# Interface variants of an antibody Fv against a bacterial HTH cro/C1-type protein

## The sequences and the site

The target is a bacterial HTH cro/C1-type domain-containing protein: MKNLRLKAARARCDLSQQALADRVGVTRQTISAIEKGDYNPTINLCLAICHALNVTLNDLFWDEQEN

The starting binder is an antibody Fv with heavy and light variable domains: VH: QVQLVQSGAEVKKPGSSVKVSCKASGGTLSGYTIHWVRQAPGQGLEWMGIIAVSYGDTYYNQRFKGRVTITADESTSTAYMELSSLRSEDTAVYYCARDGLGYSRSTPLGVWGQGTLVTVSS VL: DIVMTQTPLSLSVTPGQPASISCRSSQSLVDDDGDTVLHWYLQKPGQSPQLLIYEASNRFSGVPDRFSGSGSGTDFTLKISRVEAEDVGVYYCMQDLGLSPTFGQGTKLEIK

The two are predicted to dock like this:
Amino acid sequence: MKNLRLKAARARCDLSQQALADRVGVTRQTISAIEKGDYNPTINLCLAICHALNVTLNDLFWDEQEN
Amino acid sequence: QVQLVQSGAEVKKPGSSVKVSCKASGGTLSGYTIHWVRQAPGQGLEWMGIIAVSYGDTYYNQRFKGRVTITADESTSTAYMELSSLRSEDTAVYYCARDGLGYSRSTPLGVWGQGTLVTVSS
Amino acid sequence: DIVMTQTPLSLSVTPGQPASISCRSSQSLVDDDGDTVLHWYLQKPGQSPQLLIYEASNRFSGVPDRFSGSGSGTDFTLKISRVEAEDVGVYYCMQDLGLSPTFGQGTKLEIK
Repeated sequence: MKNLRLKAARARCDLSQQALADRVGVTRQTISAIEKGDYNPTINLCLAICHALNVTLNDLFWDEQEN
Repeated sequence: QVQLVQSGAEVKKPGSSVKVSCKASGGTLSGYTIHWVRQAPGQGLEWMGIIAVSYGDTYYNQRFKGRVTITADESTSTAYMELSSLRSEDTAVYYCARDGLGYSRSTPLGVWGQGTLVTVSS
Repeated sequence: DIVMTQTPLSLSVTPGQPASISCRSSQSLVDDDGDTVLHWYLQKPGQSPQLLIYEASNRFSGVPDRFSGSGSGTDFTLKISRVEAEDVGVYYCMQDLGLSPTFGQGTKLEIK
């Protein structure tokens, strides 16, 4: 399940996947996997991403309907 | 200069577990990722898994079928890799490696530990 | 998994002569940022691997300029313009496009 909201929020900040990864303290591959729906991050990683993009958890992760 | 110092060599019996440590010296693991890579005698490199030290997020090579557990203790700047249900084919040198050098994380597996020989024999 | 295939698997070189090692991936290694995520490592006898080249062509800090990397897409080459005794060891290519990095089989470089 792709996270297009994360991709859009990152693009609004004019950040590459690598630039976001550097700010958060993960690999680019981790950011890519989250955006593609291949990895479900821990809550602490989700919070770090939201803080780096100045958005909320609901903005990026609430709509994971998944199931 | 950051260095990764690993625990000493171990001899284990089949069916047991081993836990290898990897401690940062002259630097930190906080905000970095640690990979584990192994090398059987005379063989190539095999990636085992990764941890994002600050968050505990992990991902594992599926070839190990859940036998690998990677953890980190940020307060001691130490990462750990535990391999369970050991078999003779798990005899290998186990390396930890950190992404980046200095201020950048863009250089993959830029810093390596010295390796830890684990011998599995009956 | 992305399969990484190195050729040759073994190479004997006269000191001072060039060497070339090929690495081919089973799929393109261009990431979403447009960067090529193919890297080269050297493992000298009795030592840990060390990074030589990252992102296909960038020399890591302290790596002599006789080492160069090139290629794109699925075909990559590591070149040593003049082989020296300290260059002996096993060379690995590695990709980290996704969460599961994979290495090539290795190329053992020896001096004739």

Numbering is sequential along each chain. Binder residues are labelled heavy or light, and all others belong to the target. Every structure and effect described here is predicted, with no contribution from binding measurements.

The site spans several helices and their connecting loops. In the starting model, heavy Tyr55 lies against target Val24, Val26, Asn44, Leu45 and Ala48, while heavy Asp57 reaches Tyr39 and Thr42. The aspartates of CDR-L1 face Ser16, Gln17, Gln18 and Arg28, and CDR-L3 covers the surface around Gln29 and Ala33.

## The heavy-chain loops and CDR-L3

The first mutant, heavy Tyr103Gly, removes a CDR-H3 ring that has no persistent contact with the target. Its predicted binding is stronger than that of the starting design, and the mutation is carried forward. The glycine makes no lasting contact either, so the contacts do not explain the gain.

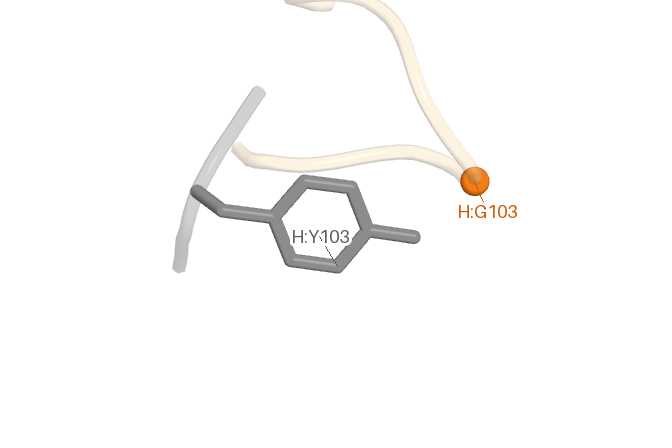
Heavy Tyr103Gly, with the old binder superposed on the new pose, the old side chain gray and the new residue orange; target residues, blue elsewhere, are too distant to be drawn. Dashes in these pictures mark polar contacts in a single prediction; some don't hold up in repeat predictions, and the text doesn't count them.

Heavy Thr33Ser is paired with light Gly98Thr. The original threonine rests against target Val26 and Thr27, and the glycine grazes Arg28 and Gln29. By the model's reckoning, this mutant is a stronger binder than the best design so far, and both mutations are kept. The serine only brushes Val26 and Thr27, as the new threonine does Gln29. Light Leu99 gains packing against Tyr39, while light Asp96 loses a backbone hydrogen bond to Gln29. The loops may settle more comfortably, but neither mutation can be credited alone.

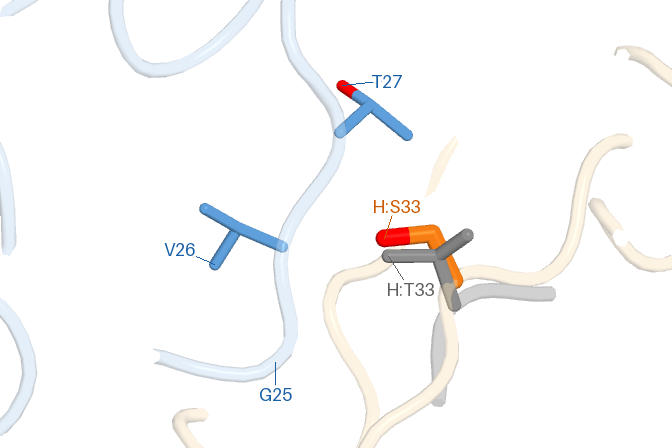
Heavy Thr33Ser beside target Gly25, Val26 and Thr27.

Heavy Asp57Glu lengthens a CDR-H2 side chain that hydrogen-bonds to target Tyr39 and Thr42 and lies against Leu45. Taken on its own, it is predicted to disfavor binding strongly. Glutamate retains these contacts and adds Pro41, so no lost interaction accounts for the result. The extra methylene may cost strain or flexibility where aspartate already fits.

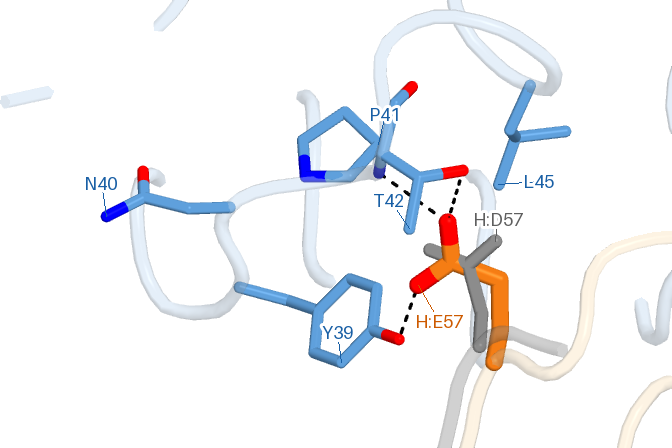
Heavy Asp57Glu among target Tyr39, Pro41, Thr42 and Leu45.

## The light-chain loops

Light Asp33Ile replaces a CDR-L1 carboxylate that sits against target Ser16 and Gln17 and hydrogen-bonds to the backbone of Gln17 and Gln18. The mutant's computed binding is far weaker than that of the best design so far. Isoleucine keeps only the Ser16 contact, and light Leu97 loses its backbone bond to Arg28. The likely cost is that a hydrocarbon side chain cannot accept hydrogen bonds from backbone amides.

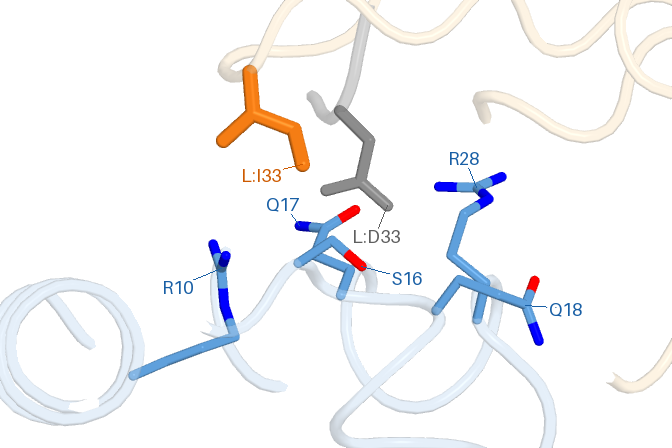
Light Asp33Ile near target Arg10, Ser16, Gln17 and Gln18.

The next mutant combines light Asp32Lys with light Leu99Val. The aspartate forms salt bridges with target Lys7 and Arg10 and touches Gln17, although it lies near the like-charged Glu35. The leucine contacts Gln29, Thr30, Ala33 and Tyr39. The model rates this a much weaker binder than the best design so far. The lysine now sits near Lys2 and Lys7, while the valine contacts Ala33 and bonds to Gln29 through its own backbone. Charge repulsion and reduced packing could both contribute.

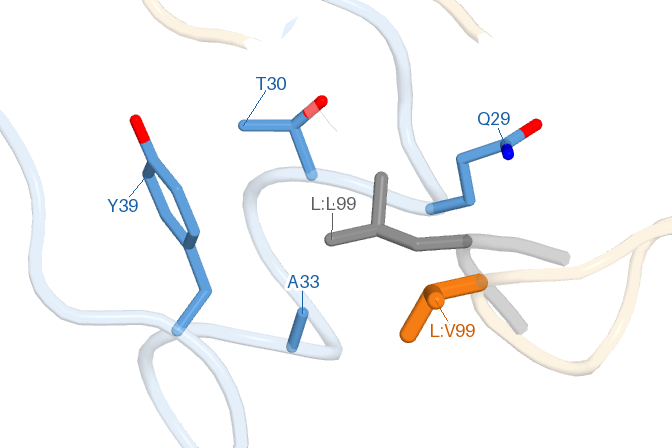
Light Leu99Val with target Gln29, Thr30, Ala33 and Tyr39.

## Around target Gln18 and Asp22

Heavy Ser104Lys alters a CDR-H3 residue in marginal contact with target Asp22. In isolation, it appears neutral for predicted binding and is not retained. Despite its complementary charge, the lysine also only skims Asp22 and forms no salt bridge.

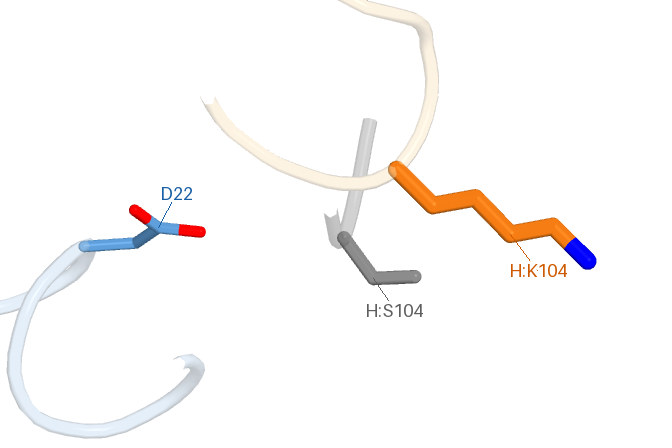
Heavy Ser104Lys near target Asp22.

Heavy Ser106Asn replaces a serine that just reaches target Gln18. Modelled binding is on par with that of the best design so far, and the serine stays. Asparagine rests against Asp22 and hydrogen-bonds to it through its own backbone, perhaps gaining no more than it gives up in contacts with water.

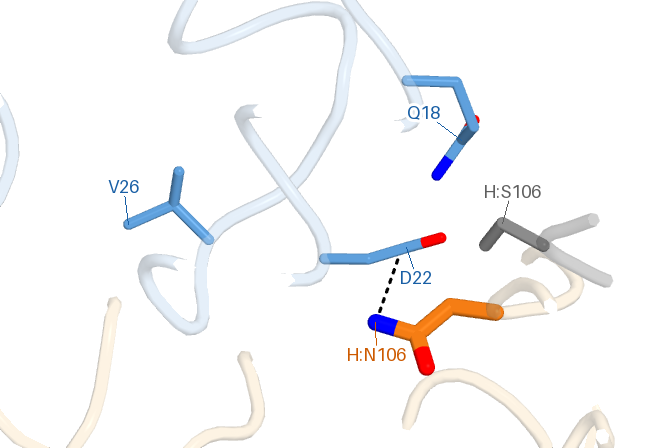
Heavy Ser106Asn with target Gln18, Asp22 and Val26.

Heavy Arg105Thr is combined with light Asp33Ile. The arginine grazes target Asp22, while the aspartate holds the backbone of Gln17 and Gln18. By the model's estimate, the mutant binds far more weakly than the best design so far. Threonine brushes Gln18 and Asp22, isoleucine touches only Ser16, and light Asp31 loses its salt bridge to Arg28. Light Asp33Ile alone incurs a large penalty, so the pair says little about the arginine.

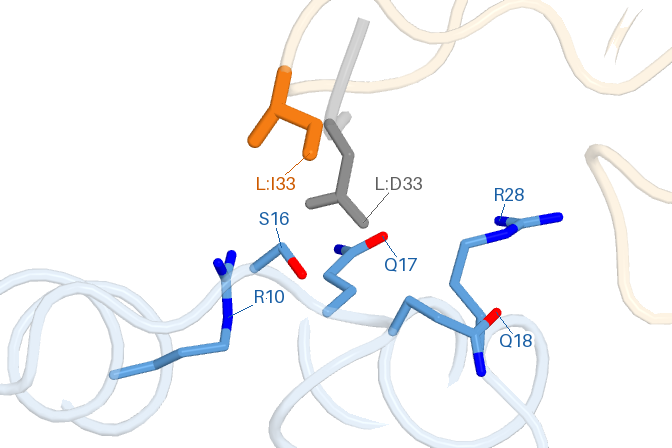
Light Asp33Ile in the double mutant, with target Ser16, Gln17, Gln18 and Arg28.

Heavy Leu101His changes a residue with no stable target contact. By itself, it is computed to leave binding about the same, and it is not adopted. Histidine barely reaches Asp22, which suggests a peripheral position.

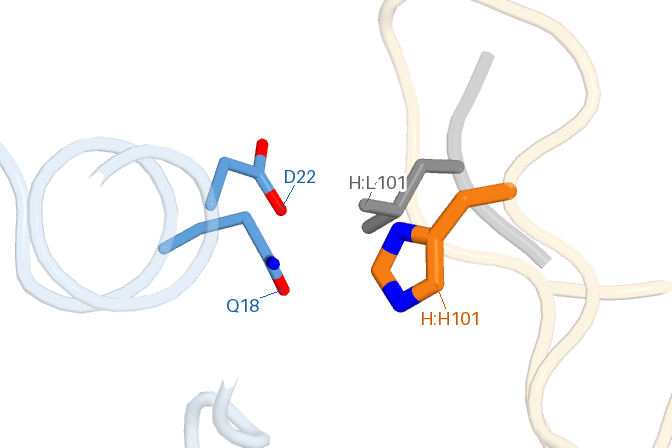
Heavy Leu101His near target Gln18 and Asp22.

## CDR-H1 and the light-chain contacts

Heavy Ser33Thr, a reversion, accompanies light Asp32Arg. The serine lightly touches target Val26 and Thr27, and the aspartate pairs with Lys7 and Arg10. Predicted binding is weaker than that of the best design so far. Threonine restores closer packing against Val26 and Thr27, but arginine exchanges the salt bridges for a position near Lys2 and Lys7. As with lysine there, repulsion is plausible, although neither charge reversal is tested alone.

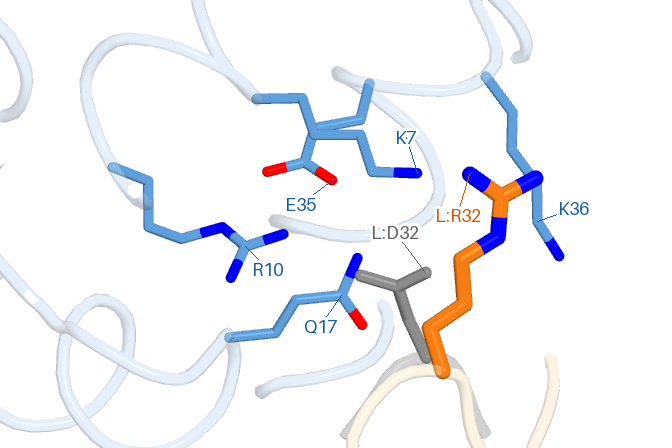
Light Asp32Arg among target Lys7, Arg10, Gln17 and Glu35.

Light Leu99Lys places a charge where leucine lies against target Gln29, Thr30, Ala33 and Tyr39. The model judges this mutant a stronger binder, and it becomes the best design so far. Lysine contacts Ala33 and Asp38, hydrogen-bonds to the Asp38 backbone, and bonds to Gln29 through its own backbone. Heavy Tyr59 gains packing and hydrogen bonds with Thr30, while light Asp31, light Asp32 and light Asp96 lose some packing. Lysine probably suits this site because its methylenes cover Ala33 while its amine reaches a carbonyl, a bond that neither leucine nor valine can offer.

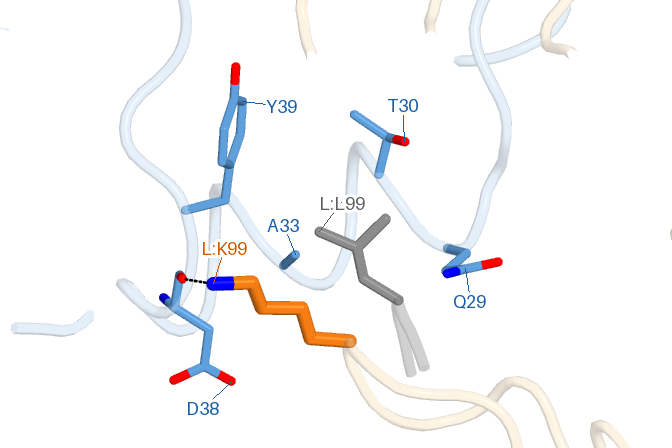
Light Leu99Lys with target Gln29, Thr30, Ala33, Asp38 and Tyr39.

Light Asp33Tyr replaces an aspartate that now forms a salt bridge with target Arg10, touches Ser16 and bonds to the Gln17 backbone. Taken alone, it is predicted to disfavor binding. Tyrosine hydrogen-bonds to Asp14 and lies along Asp14, Leu15 and Ser16. Light Asp32 takes over the Arg10 bridge, and heavy Arg105 loses its bond to Gln18. The new contacts may partly offset the missing carboxylate, compensation that isoleucine lacks.

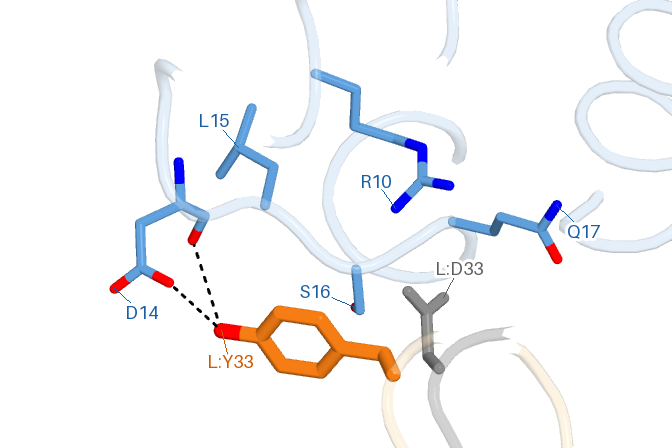
Light Asp33Tyr beside target Arg10, Asp14, Leu15, Ser16 and Gln17.

## Around target Val26 and Thr30

Heavy Ser33Leu enlarges the residue that skims target Val26 and Thr27. Its expected binding is far weaker than that of the best design so far. Leucine packs against both, and CDR-L1 gains contacts. However, heavy Tyr55 loses Asn44, and heavy Asp57 loses its packing with Tyr39 and its bond to the Thr42 backbone. Bulk here seems to unseat CDR-H2.

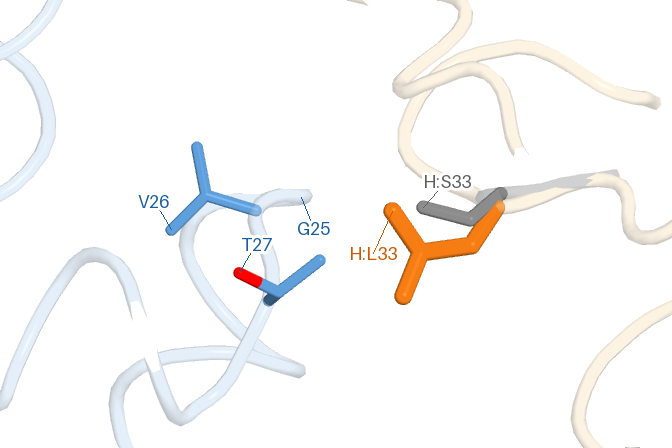
Heavy Ser33Leu by target Gly25, Val26 and Thr27, with the old binder superposed on the new pose.

Heavy Ser106Tyr is paired with light Thr98Gln. The serine now hydrogen-bonds to target Gln18 and Asp22, while the threonine grazes Gln29 and Lys36. In the model, this is a much weaker binder than the best design so far. Tyrosine lies against Ala21, Asp22 and Gly25 but hydrogen-bonds only through its backbone, and glutamine bonds to Lys36. Among other shifts, light Leu97 trades its bond to Lys36 for bonds to Arg28 and Ser32, and light Lys99 loses its bond to Asp38. Either mutation could be responsible for disturbing the polar network.

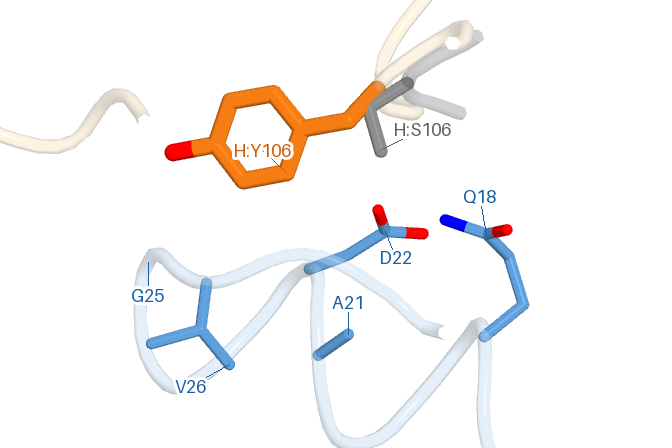
Heavy Ser106Tyr with target Gln18, Ala21, Asp22 and Gly25.

Heavy Tyr55Arg comes with light Asp33Leu. The tyrosine bonds to the target's Val24 backbone and covers the largely nonpolar patch around Val26 and Leu45, while the aspartate engages Arg10, Ser16 and Gln17. Together, the mutations are predicted to disfavor binding strongly. The model cannot place this mutant reliably, so its contacts are unknown. Charge against a nonpolar patch and loss of the carboxylate are both plausible causes.

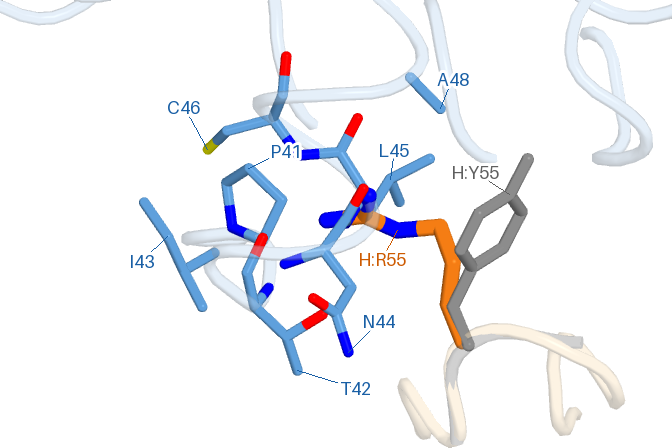
Heavy Tyr55Arg near target Asn44, Leu45 and Ala48, with the mutant superposed on the earlier design's pose.

Heavy Ser33Lys and heavy Ser104His replace serines in slight contact with the target, the former at Val26 and Thr27 and the latter at Asp22. Computed binding is far weaker than that of the best design so far. Lysine forms a salt bridge with Asp22, bonds to the Val26 backbone and packs against Val26 and Thr27, while histidine makes no lasting contact. Heavy Tyr55 loses its Val24 bond and Asn44 contact, and heavy Asp57 its Tyr39 packing. The resemblance to heavy Ser33Leu suggests crowding again, though the histidine may contribute.

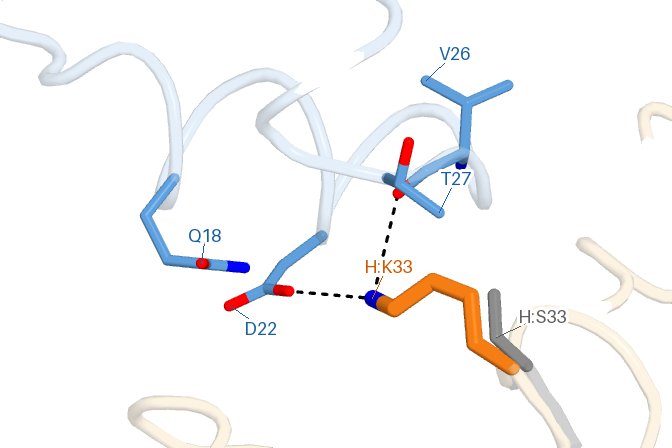
Heavy Ser33Lys by target Asp22, Val26 and Thr27, with the old binder superposed on the new pose.

Heavy Tyr59Asp is combined with heavy Ser106Gly. The tyrosine lies against target Gln29, Thr30 and Tyr39 and hydrogen-bonds to Thr30, while the serine bonds to Gln18 and Asp22. The model reckons this a far weaker binder than the best design so far and yields no trustworthy pose. Losing the ring, the serine hydroxyl or both may explain the result.

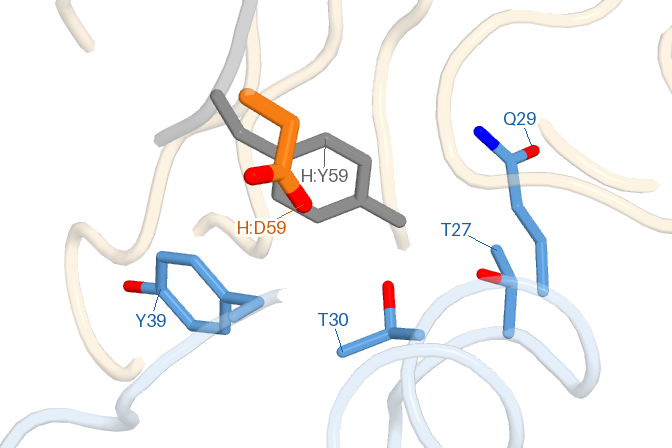
Heavy Tyr59Asp near target Gln29, Thr30 and Tyr39, with the mutant superposed on the earlier design's pose.

## The interface as a whole

The best design overall carries heavy Thr33Ser, heavy Tyr103Gly, light Gly98Thr and light Leu99Lys, and is predicted to bind far more strongly than the start.

Its sequence is: VH: QVQLVQSGAEVKKPGSSVKVSCKASGGTLSGYSIHWVRQAPGQGLEWMGIIAVSYGDTYYNQRFKGRVTITADESTSTAYMELSSLRSEDTAVYYCARDGLGGSRSTPLGVWGQGTLVTVSS VL: DIVMTQTPLSLSVTPGQPASISCRSSQSLVDDDGDTVLHWYLQKPGQSPQLLIYEASNRFSGVPDRFSGSGSGTDFTLKISRVEAEDVGVYYCMQDLTKSPTFGQGTKLEIK

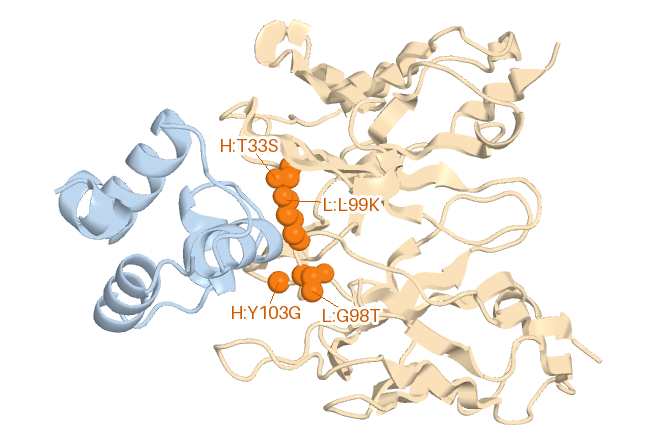
The final complex, with the target pale blue, the binder pale orange and side chains that differ from the start as orange spheres.

The predictions favor an interface built on CDR-H2, with heavy Tyr55 over the nonpolar patch, heavy Tyr59 against Thr30, and the short carboxylate of heavy Asp57 at Tyr39 and Thr42. The case for the tyrosines rests on contacts and double mutants. CDR-L1 fares best with acidic residues facing Lys7, Arg10 and the Gln17 backbone, most clearly at light Asp33. Light position 99 benefits from a long side chain ending in a hydrogen-bond donor. In CDR-H3, glycine is preferred to tyrosine at heavy 103, a small polar residue suits heavy 106, and the single mutations at heavy 101 and 104 matter little.

The predictions argue against bulk at heavy 33, a longer acid at heavy 57, hydrophobic or aromatic residues at light 33 and, less certainly, positive charge at light 32. They favor preserving the CDR-H2 and CDR-L1 contacts over adding new ones at their expense.